# Minibinder design against the organic solvent tolerance-like N-terminal domain-containing protein of Acidihalobacter aeolianus

Target sequence: MQQNSLTIVGERLTVVAPPNAPVERLSMEGTPARFSDVTPKGRKVDGHAAHMRYLPASQQVHLDGAAELTEGANTFSSAHIVYDTKTGVVTAGTPGTRVEATLVPGKQTAPATGKPAP

Starting binder sequence: SGYELVLKSSKLTAKVNFEVDGDKQTLTLDVTRDNGKKFKLRLIFDGNKRHIYVDDDDDDEFEFEFN

Here is the predicted structure of the unmutated complex.
Amino acid sequence: MQQNSLTIVGERLTVVAPPNAPVERLSMEGTPARFSDVTPKGRKVDGHAAHMRYLPASQQVHLDGAAELTEGANTFSSAHIVYDTKTGVVTAGTPGTRVEATLVPGKQTAPATGKPAP
Amino acid sequence: SGYELVLKSSKLTAKVNFEVDGDKQTLTLDVTRDNGKKFKLRLIFDGNKRHIYVDDDDDDEFEFEFN
Repeated sequence: MQQNSLTIVGERLTVVAPPNAPVERLSMEGTPARFSDVTPKGRKVDGHAAHMRYLPASQQVHLDGAAELTEGANTFSSAHIVYDTKTGVVTAGTPGTRVEATLVPGKQTAPATGKPAP
Repeated sequence: SGYELVLKSSKLTAKVNFEVDGDKQTLTLDVTRDNGKKFKLRLIFDGNKRHIYVDDDDDDEFEFEFN
């Protein structure tokens, strides 16, 4: 059994569900829209952007429009950020755009607790 | 093609849970609006068929299937 749980805050929520297929996406728009999650290793993730899309089939969150994401002590700023909820991997930037990242060398994030989710 | 559901409010807080158990995929969406009223959506896909459950504070809970 695999589970993923996240919180999204904004002003306009859209759910797109094809008639005979799994949910395609959830979108949230806001000024900014915000999300929070906990990575598989137990690190807290917070992000904001003008638009966010959660894609359950690929287990990804896409942040668009002045996107910013914080994972532990690491901060990423870009026009576009992809957060993989399955792996905790963050990918920032698109071709032709600049990416700003602040990484704290040698800093350890809180260890995963090891407690199973219900 | 398909359904599109849109909610608008000055503030929406959505708790999203996605669970995979074999061929069964369950999306649970719990939304709280700025007036405290709630909207719940539970979408289940079990490999053959999709079930949708919607519960709004202003409506009774109900079940329907997409065709």

All structures and effects on binding described here are computed predictions, not measurements.

## L7F and L12Y

Predicted affinity following L7F and L12Y decreases relative to the starting binder, which remains the working design. Binder L7, on strand 1, and L12, on strand 2, originally pair with the backbone of target L13 and G10, respectively. In the mutant, both pairings disappear: F7 lies against target I8, L13, L26 and M28, and Y12 hydrogen-bonds to the target L13 backbone. The pose shifts, and strand 1 leaves target V15 to pair with N4 and L6. Together, the rings may be too bulky for the original strand alignment.

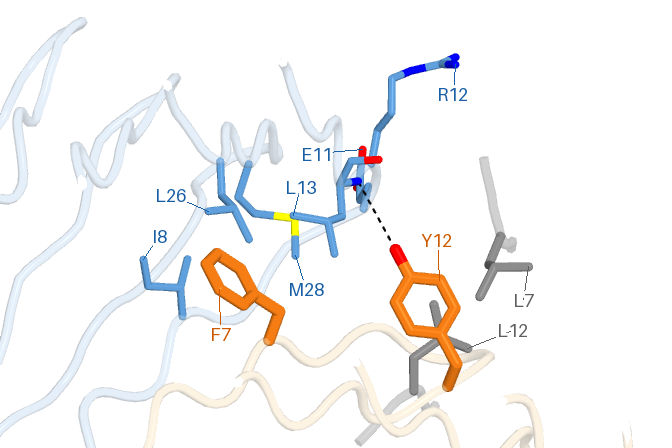
L7F and L12Y, with the old binder overlaid on the new pose, showing old side chains in gray, new ones in orange and target residues including I8, L13, L26 and M28 in blue. Each close-up shows one of several predicted models, with close polar atoms joined by dashes; the discussion ignores those that don't recur across predictions.

## L5I and F18L

The predicted effect of L5I and F18L is improved target engagement, and both enter the working design. I5 keeps strand 1 paired with target V15. On strand 2, L18 preserves the backbone hydrogen bond to target N4 and the contacts with Y54 and P56. Elsewhere, binder D21 reaches target M1, and binder Q25 bonds to the target V23 backbone. Leucine may fit beside Y54 and P56 more easily than a ring does, but neither substitution is tested alone.

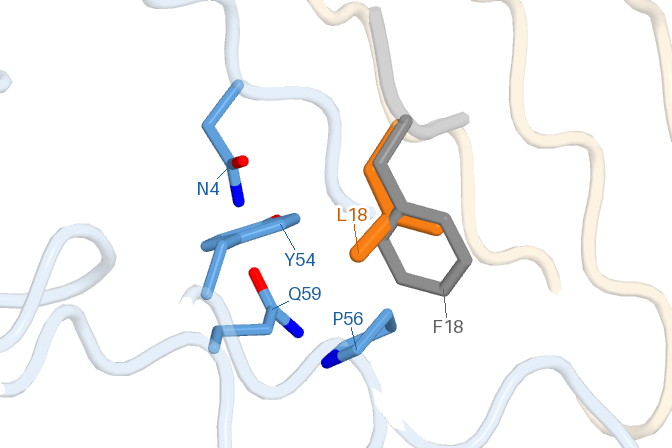
F18L beside target N4, Y54, P56 and Q59.

## L12F and K15R

For L12F and K15R, the model predicts greatly impaired binding, and the pair is dropped. F12 retains leucine's backbone bond to target G10 and its contacts with E11, R12, L13 and M28. R15, also on strand 2, only grazes the target around L6 and T7, as lysine does. These similar contacts do not explain so large a loss, although an aromatic residue at binder position 12 again accompanies a setback.

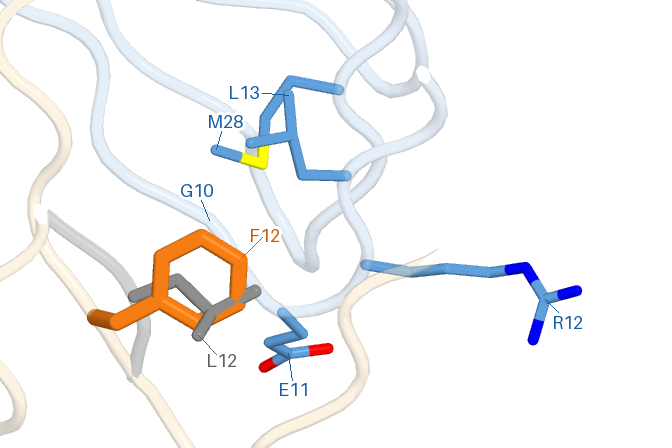
L12F among target G10, E11, R12, L13 and M28.

## L43F

L43F, when placed in the working design, leaves predicted binding about where it was and is not adopted. On strand 4, leucine touches target V23, while phenylalanine also reaches V15. The ring suits these nonpolar neighbors, but the added contact brings no clear benefit in this mutant, where binder L12 also loses touch with target E11.

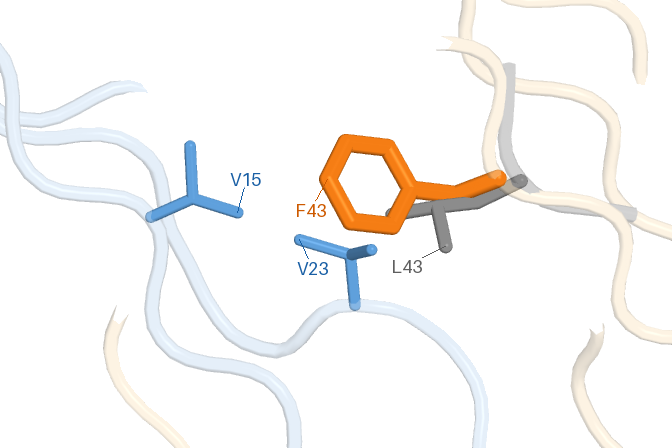
L43F next to target V15 and V23.

## F45Y

F45Y is expected to leave the binder about equally potent at binding the target, so the working design keeps F45. Either ring extends from strand 4 to rest against the target loop at N20, A21 and P22. Tyrosine adds a hydrogen bond to the N20 backbone, which may do little more than replace a bond to water.

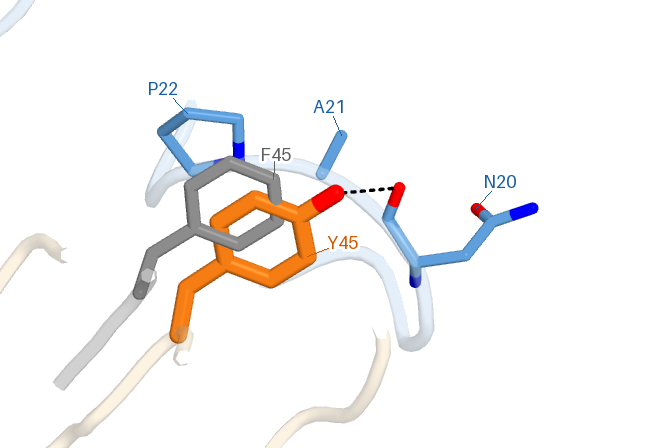
F45Y against target N20, A21 and P22.

## G2P

Predicted affinity increases following G2P, which joins the working design. Glycine, in the binder's N-terminal loop, only brushes target A17, P18 and P19. Proline settles against target V16, and neighboring binder Y3 gains contact with target P19. Proline adds nonpolar surface and restricts the backbone, so it plausibly steadies the segment leading into strand 1.

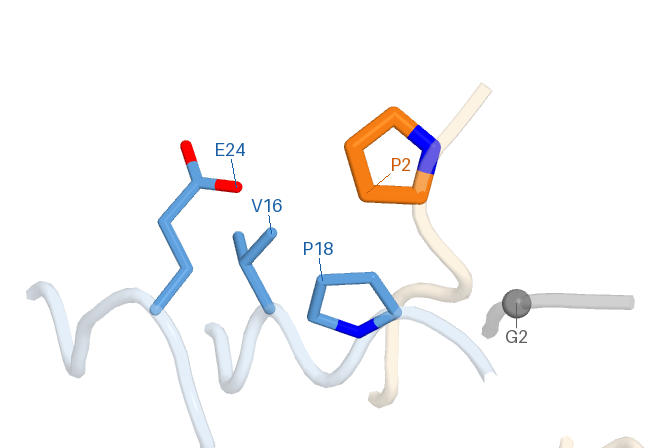
G2P near target V16, P18 and E24, with the old binder overlaid on the new pose.

## E4N and N17R

With E4N and N17R, modelled target engagement is comparable to that of the working design, and neither is kept. On strand 1, asparagine retains glutamate's contact with target T14 but not with target V16. On strand 2, arginine gives up a hydrogen bond to the target N4 backbone and only skims Q3 and N4. Binder L18 and V20 also lose their backbone bonds to target N4 and Q2, suggesting that pairing near the target's N-terminus is forgiving.

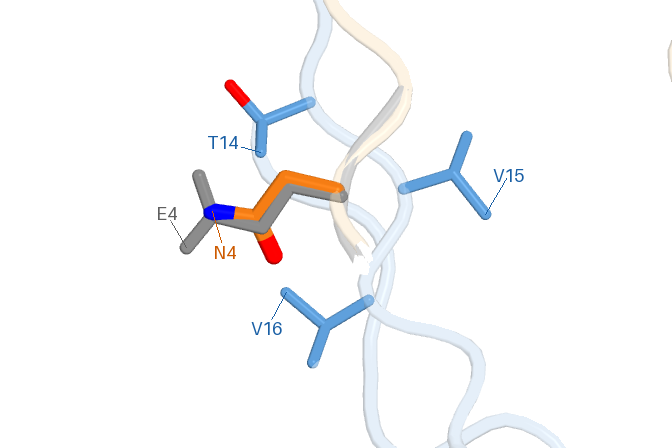
E4N alongside target T14, V15 and V16.

## P2A and L18F

The model predicts impaired binding for P2A and L18F, so the working design stands. Alanine lacks proline's contact with target V16, and binder Y3 lets go of target P19, undoing contacts that came with G2P. F18 touches target Y54 and P56, whereas leucine now touches P56 and Q59. The result fits the earlier gains with P2 and L18, though either substitution could be responsible.

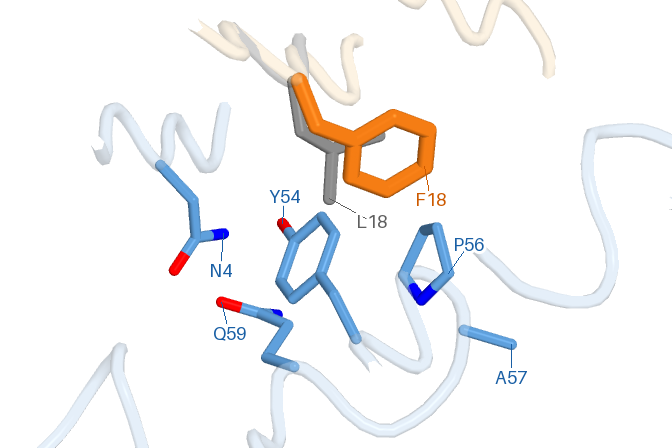
L18F with target N4, Y54, P56, A57 and Q59.

## P2Y and L12V

P2Y and L12V, placed in the working design, shift predicted binding unfavorably and are discarded. Y2 still meets target V16, but lacks proline's backbone constraint. V12 keeps the backbone bond to target G10, while its side-chain contacts move from target R12 to L13 and M28. A looser N-terminal loop or a poorer fit of the shorter valine could each account for the loss.

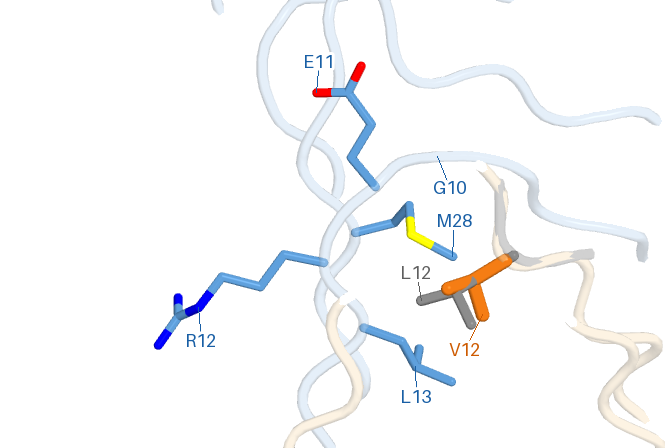
L12V among target G10, E11, R12, L13 and M28.

## V16N

V16N is predicted to render the binder far less potent at binding the target, and valine stays. From strand 2, binder V16 sits in a hydrophobic cluster of target L6, I8, L26 and Y54. Asparagine keeps the backbone pairing with L6 and even adds a hydrogen bond to that backbone, but loses I8 and Y54. The likely cost is burying a polar amide among nonpolar side chains, which the extra bond does not repay.

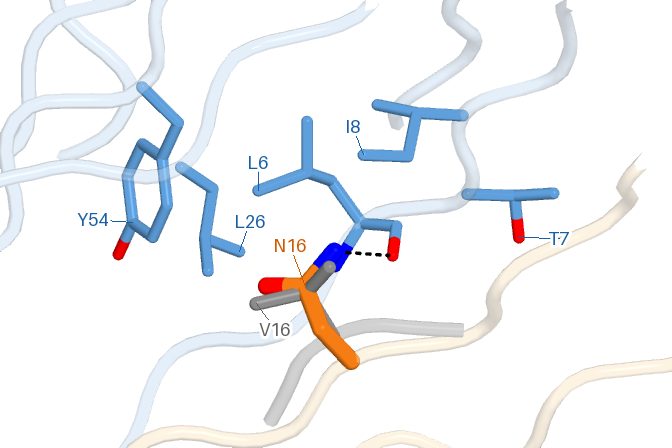
V16N surrounded by target L6, T7, I8, L26 and Y54.

## L18I and F45H

Computed affinity falls sharply following L18I and F45H, and neither is carried forward. I18 loses the backbone bond to target N4 and trades Q59 for Y54, while binder V16 loses its own contact with Y54. H45 bonds to the target A21 backbone but no longer covers N20. Isoleucine's branching near the backbone may disturb the hydrophobic cluster, or the smaller, more polar histidine may suit the loop poorly. This mutant cannot separate the two.

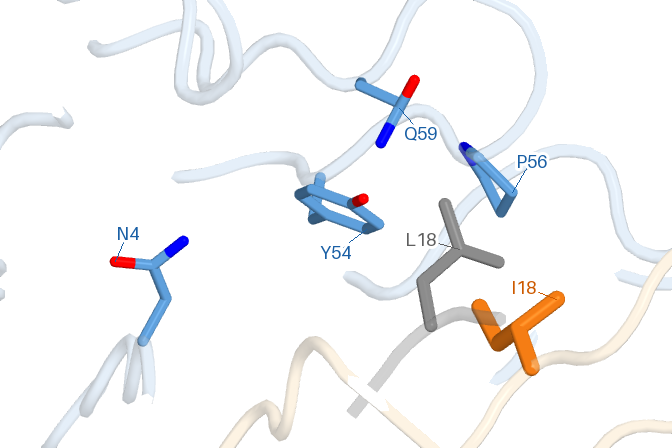
L18I beside target N4, Y54, P56 and Q59.

## V31I and L43F

Together, V31I and L43F improve predicted target engagement, and both enter the working design. On strand 3, V31 has no consistent target contact, while I31 just reaches target L13. F43 extends leucine's contact with target V23 to V15 and A17. The gain comes despite lost backbone bonds to target N4 and Q2. Since L43F alone is neutral in an earlier background, I31 may help seat the ring or contribute independently; the intervening G2P could also matter.

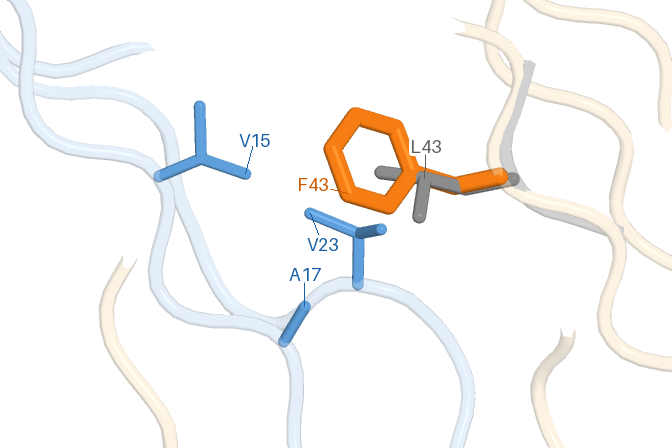
L43F with target V15, A17 and V23.

## F45Y and F66L

The model predicts improved binding for F45Y and F66L, and the working design takes both. Y45 covers target N20, A21 and P22 as phenylalanine does, this time without the added hydrogen bond. In the binder's C-terminal loop, F66 makes no lasting target contact, and L66 only grazes target A17. The earlier neutral result for F45Y hints at a role for L66 or the combination, but the contacts offer no clear explanation.

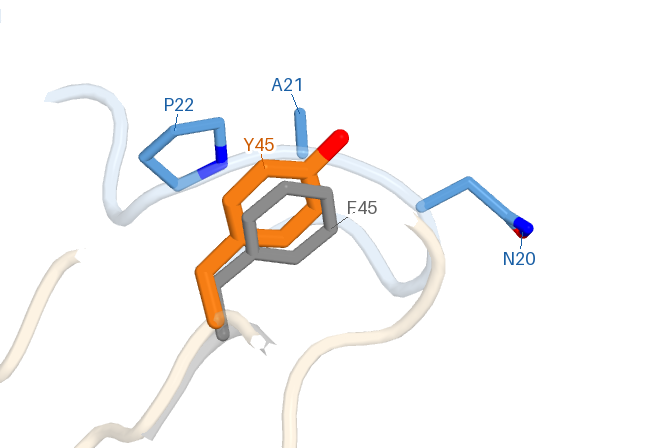
F45Y alongside target N20, A21 and P22.

## S9A and V20I

S9A and V20I leave the working design's computed binding essentially unchanged and are not retained. A9, on strand 1, keeps the backbone bond to target E11, and I20, on strand 2, keeps the one to target M1. Both positions engage the target through the main chain, which probably explains their tolerance of modest side-chain changes.

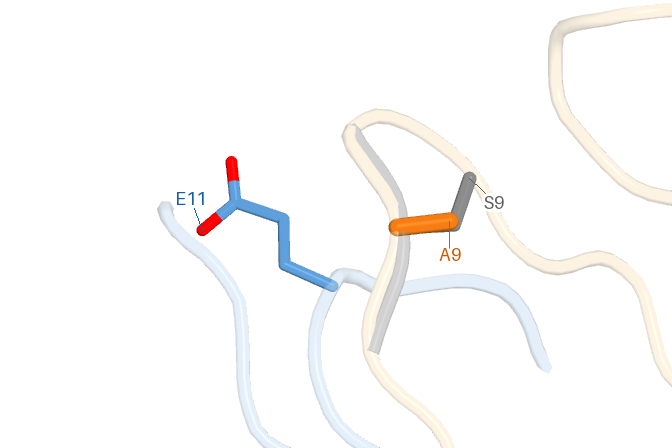
S9A next to target E11.

## Y3L and N17T

Y3L and N17T are expected to make the binder less potent at binding the target, and both are set aside. L3 preserves the backbone bond to target A17 but loses tyrosine's contacts with P18 and P19. Binder T17 touches target Q3 and S5 but lacks asparagine's hydrogen bond to the Q3 backbone. Aromatic rings stack well against proline, so losing tyrosine is a plausible cause, though N17T may share the responsibility.

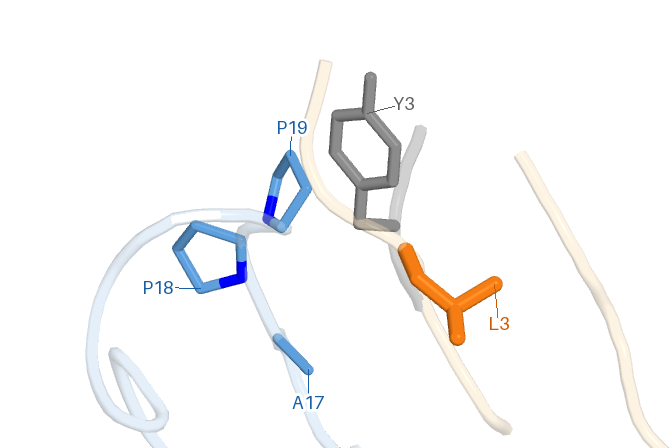
Y3L beside target A17, P18 and P19.

## R50N

Predicted affinity decreases following R50N, so arginine stays. From strand 5, R50 hydrogen-bonds to the backbone of target A17 and P18 and lies along A17 and P19. Asparagine keeps the P18 and P19 interactions and bonds to target A21, but loses A17. Binder Y3 also loses its contacts with target P18 and P19. Arginine's long side chain may help hold this loop where Y3 can meet it.

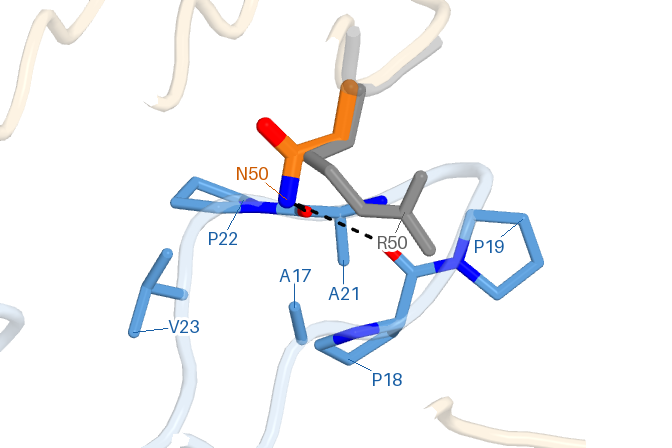
R50N with target A17, P18, P19, A21, P22 and V23.

## The design with G2P, L5I, F18L, V31I, L43F, F45Y and F66L

The best design overall carries these seven substitutions and is predicted to bind far better than the starting binder, with a confidently modelled interface.

Final binder sequence: SPYEIVLKSSKLTAKVNLEVDGDKQTLTLDITRDNGKKFKLRFIYDGNKRHIYVDDDDDDEFEFELN

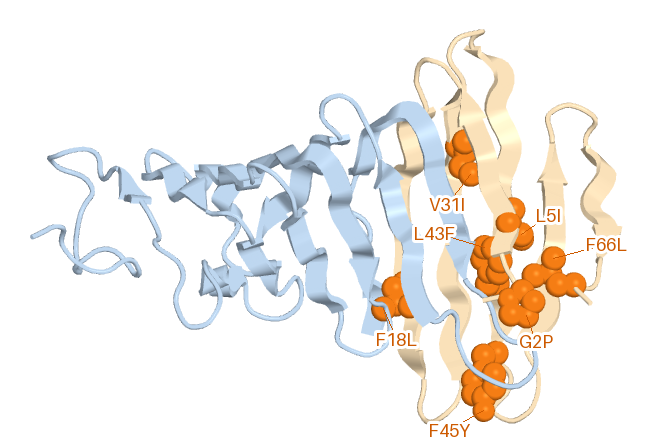
The whole final complex, with the target in pale blue, the binder in pale orange and side chains that differ from the start as orange spheres.

## What this target wants from a binder

The predictions favor backbone pairing along two stretches of the target: binder positions 3, 5, 7 and 9 with target A17 back to E11, and binder strand 2 with target G10 back to M1. Pairing near the target's N-terminus can vary, and binder positions 9 and 20 accept conservative changes.

The clearest side-chain preference is for a nonpolar residue such as valine at binder position 16, facing target L6, I8, L26 and Y54. Leucine is favored at binder positions 7, 12 and 18, although that evidence comes from paired substitutions.

Around target V15 to V23, the predictions favor a binder with proline at 2, tyrosine at 3, phenylalanine or tyrosine at 45 and arginine at 50. Binder I31 with F43, and Y45 with L66, are supported as pairs.

The predictions argue against a polar residue at binder position 16 and against shortening R50 to asparagine. More tentatively, they disfavor aromatics at 7, 12 and 18, as well as I18 combined with H45. An extra hydrogen bond appears to be a poor trade for well-fitted nonpolar contact.